Side-chain replacements in a minibinder against a Vibrio head decoration protein

The target was the head decoration protein from Vibrio.

Target sequence: MEETEYTPDNSLLSPPVTTRGVIKAGEAFAPLTPLMRDDVDTATLVVWDGTPGTAVAMSARTITDTGADQTSVIYPQGGFRISSVNWPETVVTVKAKRAAFIGSAIYVDDDA

Starting binder sequence: SLPPVRVKASVELKRIGGIIIVTIRVIAEDPKGIYIVEVIFVSDDPKANIYEDIAIHLKIIAYQLRKKYPDYDITIRLRNDGDNYFLFVTIQ

Predicted starting complex, target first:
């Protein structure tokens, strides 16, 4: 018997929808990581590389590399606090972070 | 001072034909009335981490409770004890 304890964070700016997405073999990431479509197998999702307007989903759960494609819960839409998102190290400015999801059903913002 | 809020919270799992139906329910009662937040979701992936799936949906519950009770200190804790899930919510 194992005991674990979880307290939800305050990362949401709006109530999101959850759905399922296929994560490409080899990927590993924490929750609230921007995701984009893979450029070779476009039916799969990979960690967003920083290219403006190409992030299409937000990760919802921890993914570890299993050597195979994995189905996972993801957020296809929603509002997320910029400070709660796990941005690539190369993406530093608020302008670049907001640009990630332009054209998608996801937005990010700072809470005033 | 803020009016007292009494809270009941639960997670229920029902296994039906290889799928698991999960119901998360929070009932909050204050002098103005009763507020109910309920999320129902299905897991049909045998590799799914049920604890993490519940945690994902608790984020939505937390958002709704914070919106309804913005001036309160709200705690939400999920404890897994083998096959049992316990949800503890305070609004104060």
């Amino acid at each position: 018997m194992e005991e674990t304890e979880y307290t939800p964070d305050n990362s949401l700016l709006s109530p999101p929808v959850t759905t399922r997405g296929v994560i490409k073999a080899g990927e590993a990431f924490a929750p609230l990581t921007p995701l984009m479509r893979d450029d070779v197998d476009t039916a799969t999702l990979v960690v967003w590389d920083g290219t403006p307007g190409t992030a299409v989903a937000m990760s919802a759960r921890t993914i570890t590399d299993t050597g195979a494609d994995q189905t996972s819960v993801i957020y296809p839409q929603g509002g997320f606090r910029i400070s709660s998102v796990n941005w690539p190290e190369t993406v530093v400015t608020v302008k670049a972070k907001r640009a990630a999801f332009i054209g998608s059903a996801i937005y990010v913002d700072d809470d005033a | 001072s803020l009016p007292p809020v009494r809270v009941k919270a639960s997670v229920e799992l029902k296994r039906i034909g290889g799928i698991i139906i999960v119901t998360i329910r929070v009932i909050a009662e204050d002098p103005k009335g009763i507020y109910i937040v309920e999320v129902i979701f299905v897991s049909d992936d045998p590799k799914a981490n049920i604890y993490e799936d519940i945690a994902i949906h608790l984020k939505i519950i937390a958002y709704q409770l914070r919106k309804k009770y913005p001036d309160y200190d709200i705690t939400i804790r999920l404890r897994n004890d083998g096959d049992n899930y316990f949800l503890f919510v305070t609004i104060q």

All structures and binding effects described here were computed, and none was measured in an experiment.

Mutant 1. Glu52→Tyr, in the binder's first helix, lowered predicted affinity. The glutamate had formed a salt bridge with target Arg61 and hydrogen-bonded to both the side chain and backbone of target Thr62. With tyrosine, the binder could not be placed reliably, so there were no new contacts to interpret. Losing the negative charge beside the arginine was a plausible cause. The starting design remained the parent.

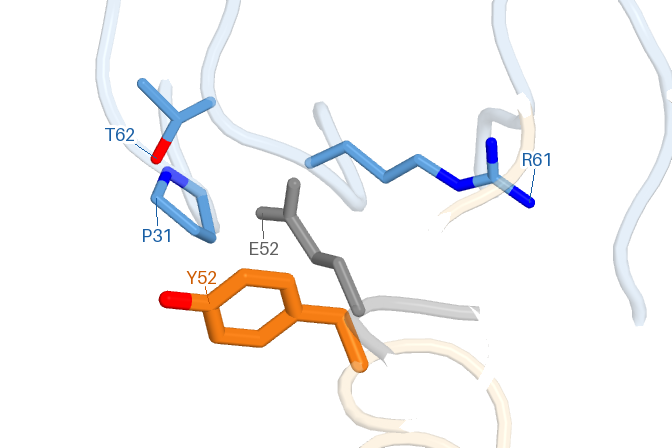
Glu52→Tyr, with the old side chain in gray, the new one in orange, and target Pro31, Arg61 and Thr62 in blue. Here and below, any dashes link polar atoms that lie close in one sampled model; the description keeps to bonds found in a majority of the models.

Mutant 2. With Asn80→Arg, in the binder's fourth strand, predicted binding was stronger. The asparagine had paired backbone to backbone with target Thr4. The arginine paired with target Glu2 instead, lying against it and forming a salt bridge, which suggested that charge attraction favored a shifted strand register. Elsewhere, binder Asp53 and His57 gained packing against target Val73 and Thr18, respectively, and binder Tyr63 gained a hydrogen bond to the backbone of target Leu13. This mutant became the parent.

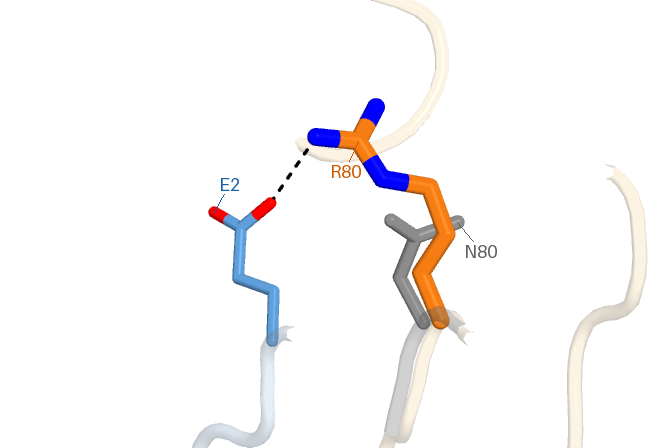
Asn80→Arg beside target Glu2, with the old binder superimposed on the new pose.

Mutant 3. Asp81→Glu, at the next position along that strand, left predicted affinity about the same. The aspartate had only grazed target Met1, whereas glutamate, longer by a methylene group, rested against it. Chain termini are often mobile, so a little more contact there was probably worth little. The parent kept Asp81.

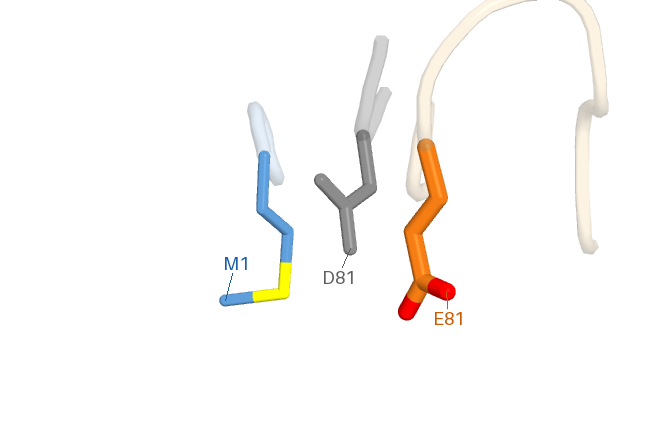
Asp81→Glu shown with target Met1.

Mutant 4. The helix mutant Glu52→Asn was predicted to bind worse than the parent. Glutamate's packing and salt bridge with target Arg61 disappeared, and the shorter, neutral asparagine found no lasting partner. The backbone of binder Val42 also lost its hydrogen bond to target Arg20. Since a large aromatic and a small amide had both fared worse here, the simplest reading was that the position needed its acid. Glu52 stayed.

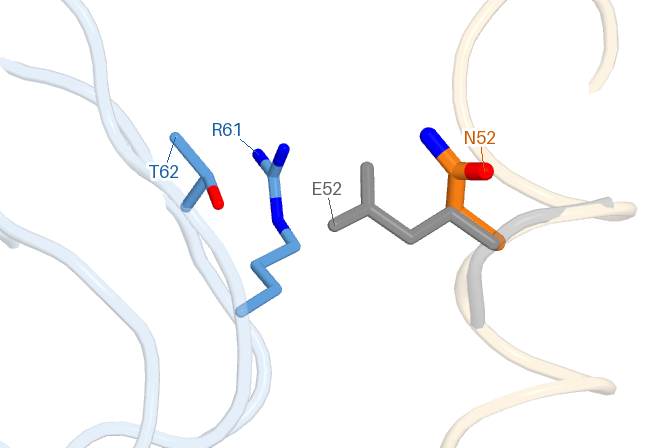
Glu52→Asn near target Arg61 and Thr62.

Mutant 5. Gln64→His, farther along the helix, made no appreciable difference to predicted binding. Histidine settled against target Pro15, which glutamine had scarcely reached. At the same time, binder Tyr63 lost its hydrogen bond to the backbone of target Leu13, and binder Thr75 came away from target Glu5. The gain and the losses may have cancelled, and the parent was left unchanged.

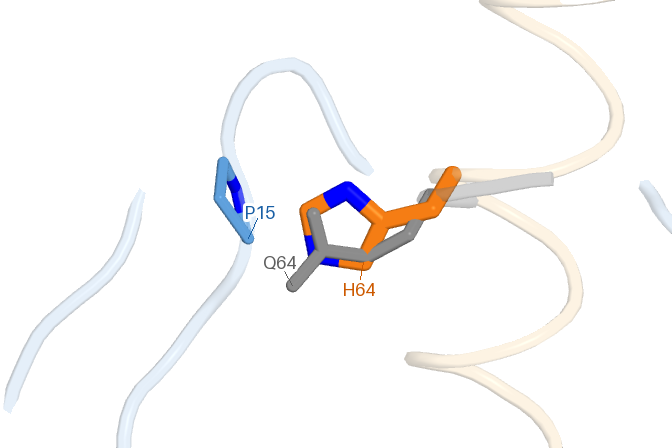
Gln64→His beside target Pro15.

Mutant 6. Predicted affinity fell sharply with Asp53→Asn. In the parent, this helix aspartate had made a salt bridge with target Arg61 and leaned against target Val73. The mutant gave no trustworthy arrangement of the complex. Asparagine has nearly the size and shape of aspartate but carries no charge, so the result pointed to the carboxylate as the feature that mattered. The replacement was dropped.

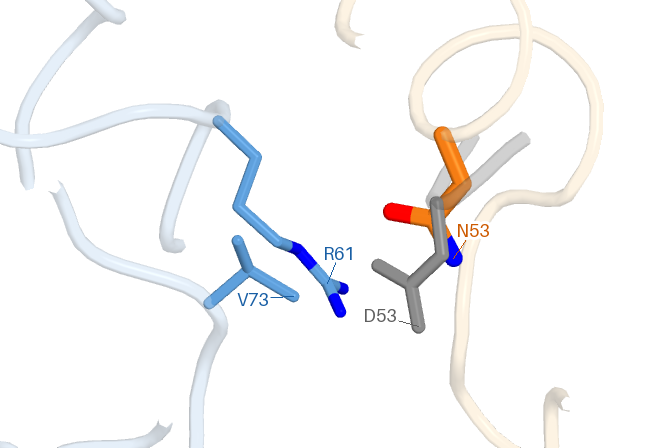
Asp53→Asn with target Arg61 and Val73.

Mutant 7. Ser43→Ile, in the binder's third strand, raised predicted affinity. Serine had made no persistent contact, and isoleucine merely brushed target Arg20, which seemed too little to explain the gain. That arginine did change partners, however, gaining a salt bridge with binder Asp53 and losing its hydrogen bond to the backbone of binder Val42. Beta-branched residues suit strands, so isoleucine may have acted indirectly by steadying the local structure. Ile43 was carried forward with Arg80.

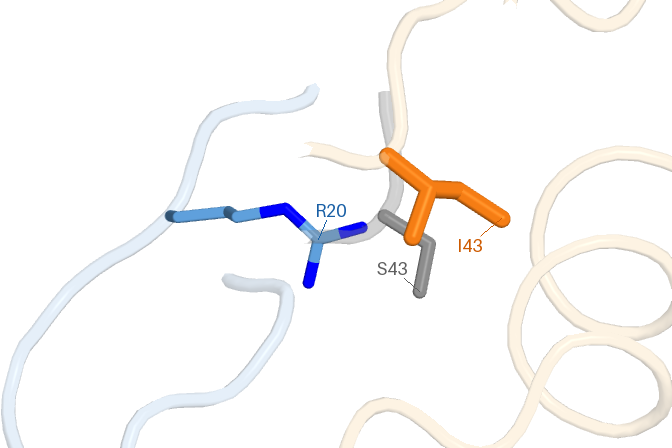
Ser43→Ile next to target Arg20.

Mutant 8. Gln64→His, now made in the parent carrying Ile43, gave stronger predicted binding. As before, a glancing contact with target Pro15 became proper packing, as might be expected of a flat aromatic ring next to a proline. This time no contacts were lost elsewhere, which may be why a replacement that had been neutral in mutant 5 now helped. The contacts did not reveal how Ile43 made that difference. His64 joined the parent.

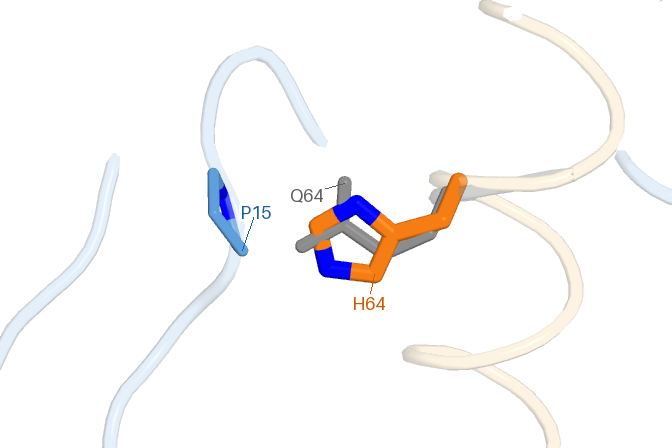
Gln64→His shown with target Pro15.

Mutant 9. Ile56→Gln, in the middle of the helix, was predicted to bind far worse. The isoleucine had nestled among target Ala60, Arg61, Val73 and Tyr75, whose aliphatic and aromatic surfaces suit a branched hydrocarbon. No dependable binding geometry emerged for the mutant. The likely difficulty was that a polar amide would have to shed its water to enter this largely nonpolar patch, with little in return. Ile56 was retained.

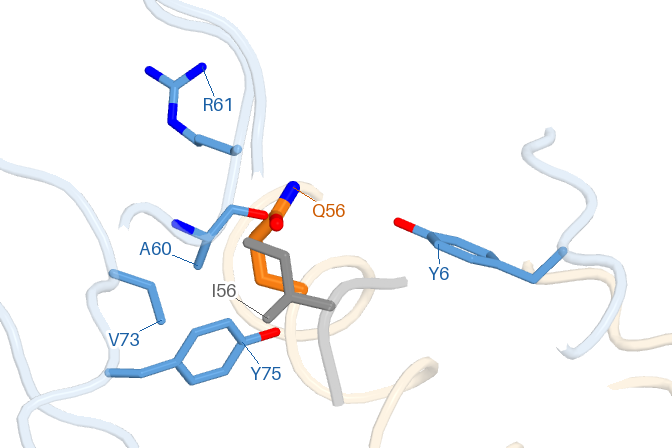
Ile56→Gln among target Tyr6, Ala60, Arg61, Val73 and Tyr75.

Mutant 10. Predicted binding was weaker after Tyr51→Asn, early in the helix. Tyrosine had lain across target Glu2 and Thr4 and hydrogen-bonded to the threonine's backbone and side chain. Asparagine offered only a hydrogen bond to target Glu2, and binder Asp45 lost its contact with target Thr71. A small amide apparently could not stand in for a ring that both covered the target strand and carried a hydroxyl. The parent kept its tyrosine.

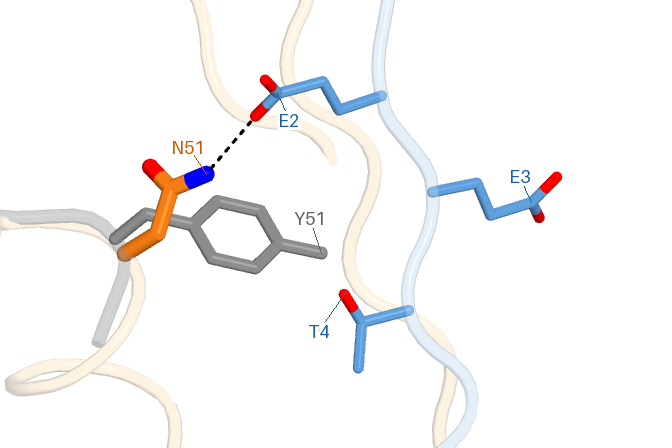
Tyr51→Asn alongside target Glu2, Glu3 and Thr4.

Mutant 11. Predicted affinity rose with Ala62→Gly. The alanine had packed against target Pro8, while glycine only skimmed target Tyr6 and Pro8. Binder Lys59 gained a salt bridge with target Asp9 and binder Arg66 came to rest against the same aspartate, although binder Asp45 lost touch with target Thr71. Glycine usually costs a helix some stability, but removing the methyl group here may have let the neighboring basic side chains engage the target loop more closely. Gly62 was carried forward.

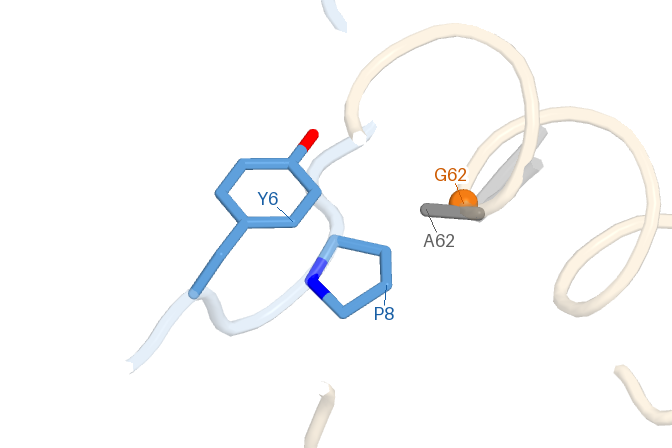
Ala62→Gly near target Tyr6 and Pro8.

Mutant 12. Ile74→Leu, in the fourth strand, was predicted to bind about as well as the parent. Both side chains sat against target Pro8, and no other contact changed. The two are isomers of similar hydrophobicity, so the proline seemed to accept either, regardless of where the chain branched. Ile74 remained in place.

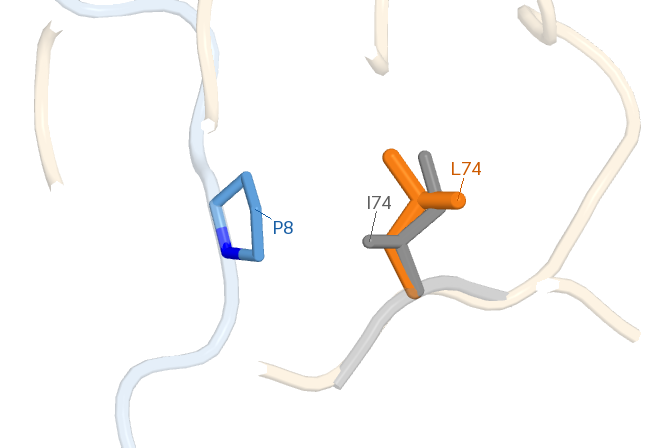
Ile74→Leu beside target Pro8.

Mutant 13. His64→Ile weakened predicted binding. Isoleucine failed to maintain the histidine's contact with target Pro15, and binder Arg66 no longer lay against target Asp9. Binder Tyr63 gained a hydrogen bond to the backbone of target Leu13, but that evidently did not compensate. Of glutamine, histidine and isoleucine, only histidine had packed well on the proline, suggesting that ring shape and reach counted for more than hydrophobicity. His64 was kept.

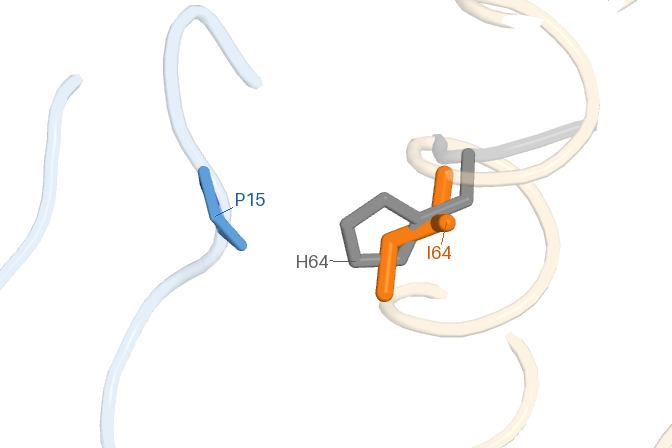
His64→Ile next to target Pro15.

Mutant 14. With the helix replacement Ile60→Phe, predicted binding was much weaker. Phenylalanine still contacted target Pro16, as isoleucine had, and binder Tyr63 now reached that proline too. However, binder His57 lost its packing on target Thr18, and binder Lys59 lost both its salt bridge with target Asp9 and its hydrogen bond to target Ser11. The bulkier ring probably disturbed the seating of the helix at its neighbors' expense. The parent retained Ile60.

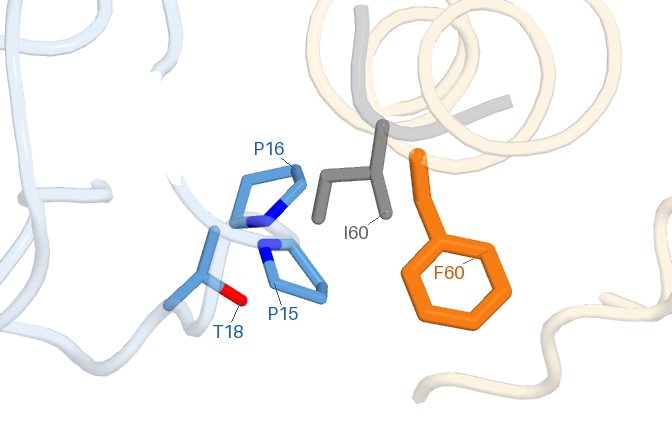
Ile60→Phe with target Pro15, Pro16 and Thr18.

Mutant 15. His57→Arg, also in the helix, caused predicted affinity to fall. Histidine had both hydrogen-bonded to target Thr18 and packed against it. Arginine preserved the hydrogen bond but lay against target Val73 instead. Binder Asp44 lost its salt bridge with target Arg20, and binder Lys59 lost its links to target Asp9 and Ser11. A long, positively charged side chain may have been hard to accommodate near the target's own arginines. It was not adopted.

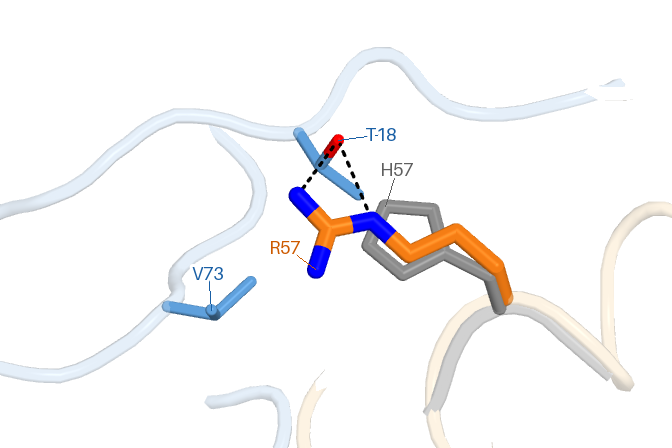
His57→Arg near target Thr18 and Val73.

Mutant 16. The His57→Gln mutant was predicted to bind worse. Glutamine held the hydrogen bond to target Thr18 but gave up the packing, with no changes elsewhere. This made for a cleaner comparison than arginine, since no positive charge was introduced. Both replacements had kept the polar interaction and lost the close fit to the threonine, which implied that the ring's packing was part of histidine's value. His57 stayed.

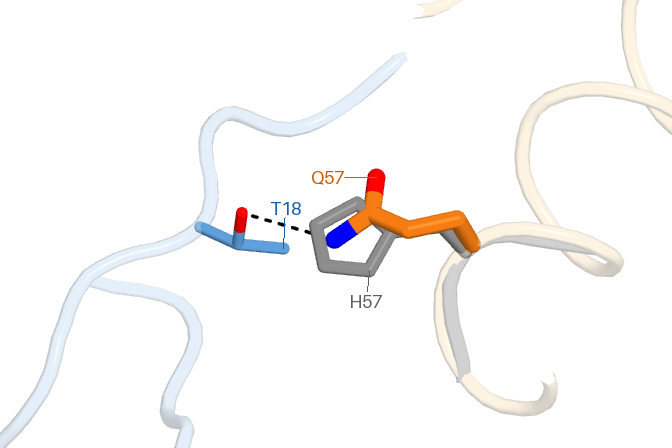
His57→Gln beside target Thr18.

Mutant 17. Asp44→Ile, in the loop after the third strand, reduced predicted affinity. Aspartate had formed a salt bridge with target Arg20, whereas isoleucine made no sustained contact with the target. The missing charge pair was the likely cause. Isoleucine had helped at neighboring binder position 43, but there it had displaced a side chain with no steady target partner. The replacement was discarded.

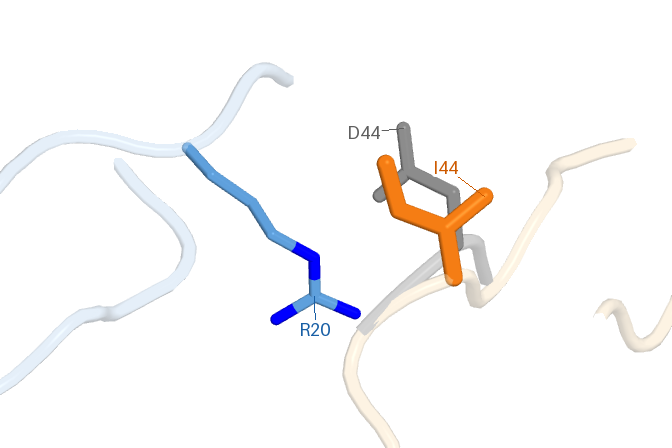
Asp44→Ile shown with target Arg20.

The best design was mutant 11, which carried Ser43→Ile + Ala62→Gly + Gln64→His + Asn80→Arg. It was predicted to bind far better than the starting design, and its interface was modelled with confidence.

Final binder sequence: SLPPVRVKASVELKRIGGIIIVTIRVIAEDPKGIYIVEVIFVIDDPKANIYEDIAIHLKIIGYHLRKKYPDYDITIRLRRDGDNYFLFVTIQ

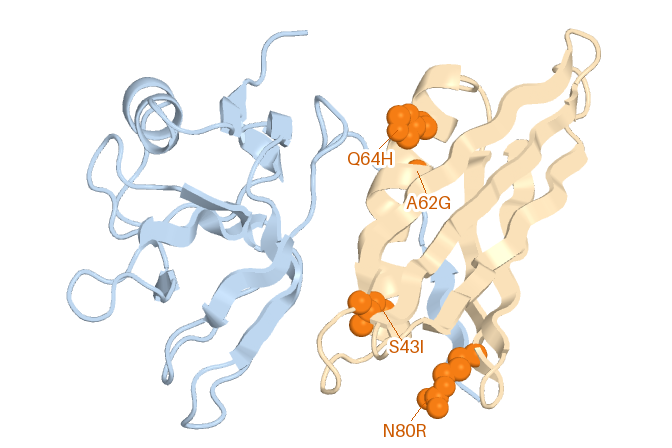
The whole final complex, with the target in pale blue, the binder in pale orange, and side chains that differ from the start as orange spheres.

Taken together, the predictions favored a binder that paired a strand with the target's N-terminal strand and laid a helix across the adjoining surface. In the final model, the backbones of binder Ile76, Leu78 and Arg80 paired with target Tyr6, Thr4 and Glu2, a register two residues away from the starting one. Positive side chains suited this acidic edge, with binder Arg80 meeting target Glu2 and binder Arg77 and Arg79 meeting target Glu3. Opposite target Arg20 and Arg61, the preference was for acids at binder positions 44, 52 and 53.

Along the binder's helix, the predictions favored tyrosine at 51, compact hydrophobic isoleucines at 56 and 60, and histidine rings at 57 and 64, against target Thr18 and Pro15. Binder Lys59, Tyr63 and Arg66 engaged the target loop from Pro8 to Pro15, though they were never varied. Glycine at binder position 62 and isoleucine at 43 seemed to help indirectly, and His64 helped only once Ile43 was present. Conservative replacements at binder positions 74 and 81 made little difference. The changes to avoid in the binder, on these predictions, were neutralizing the acids that faced the arginines, making position 56 polar, enlarging position 60, and giving up the rings at 51, 57 or 64, even where a hydrogen bond survived.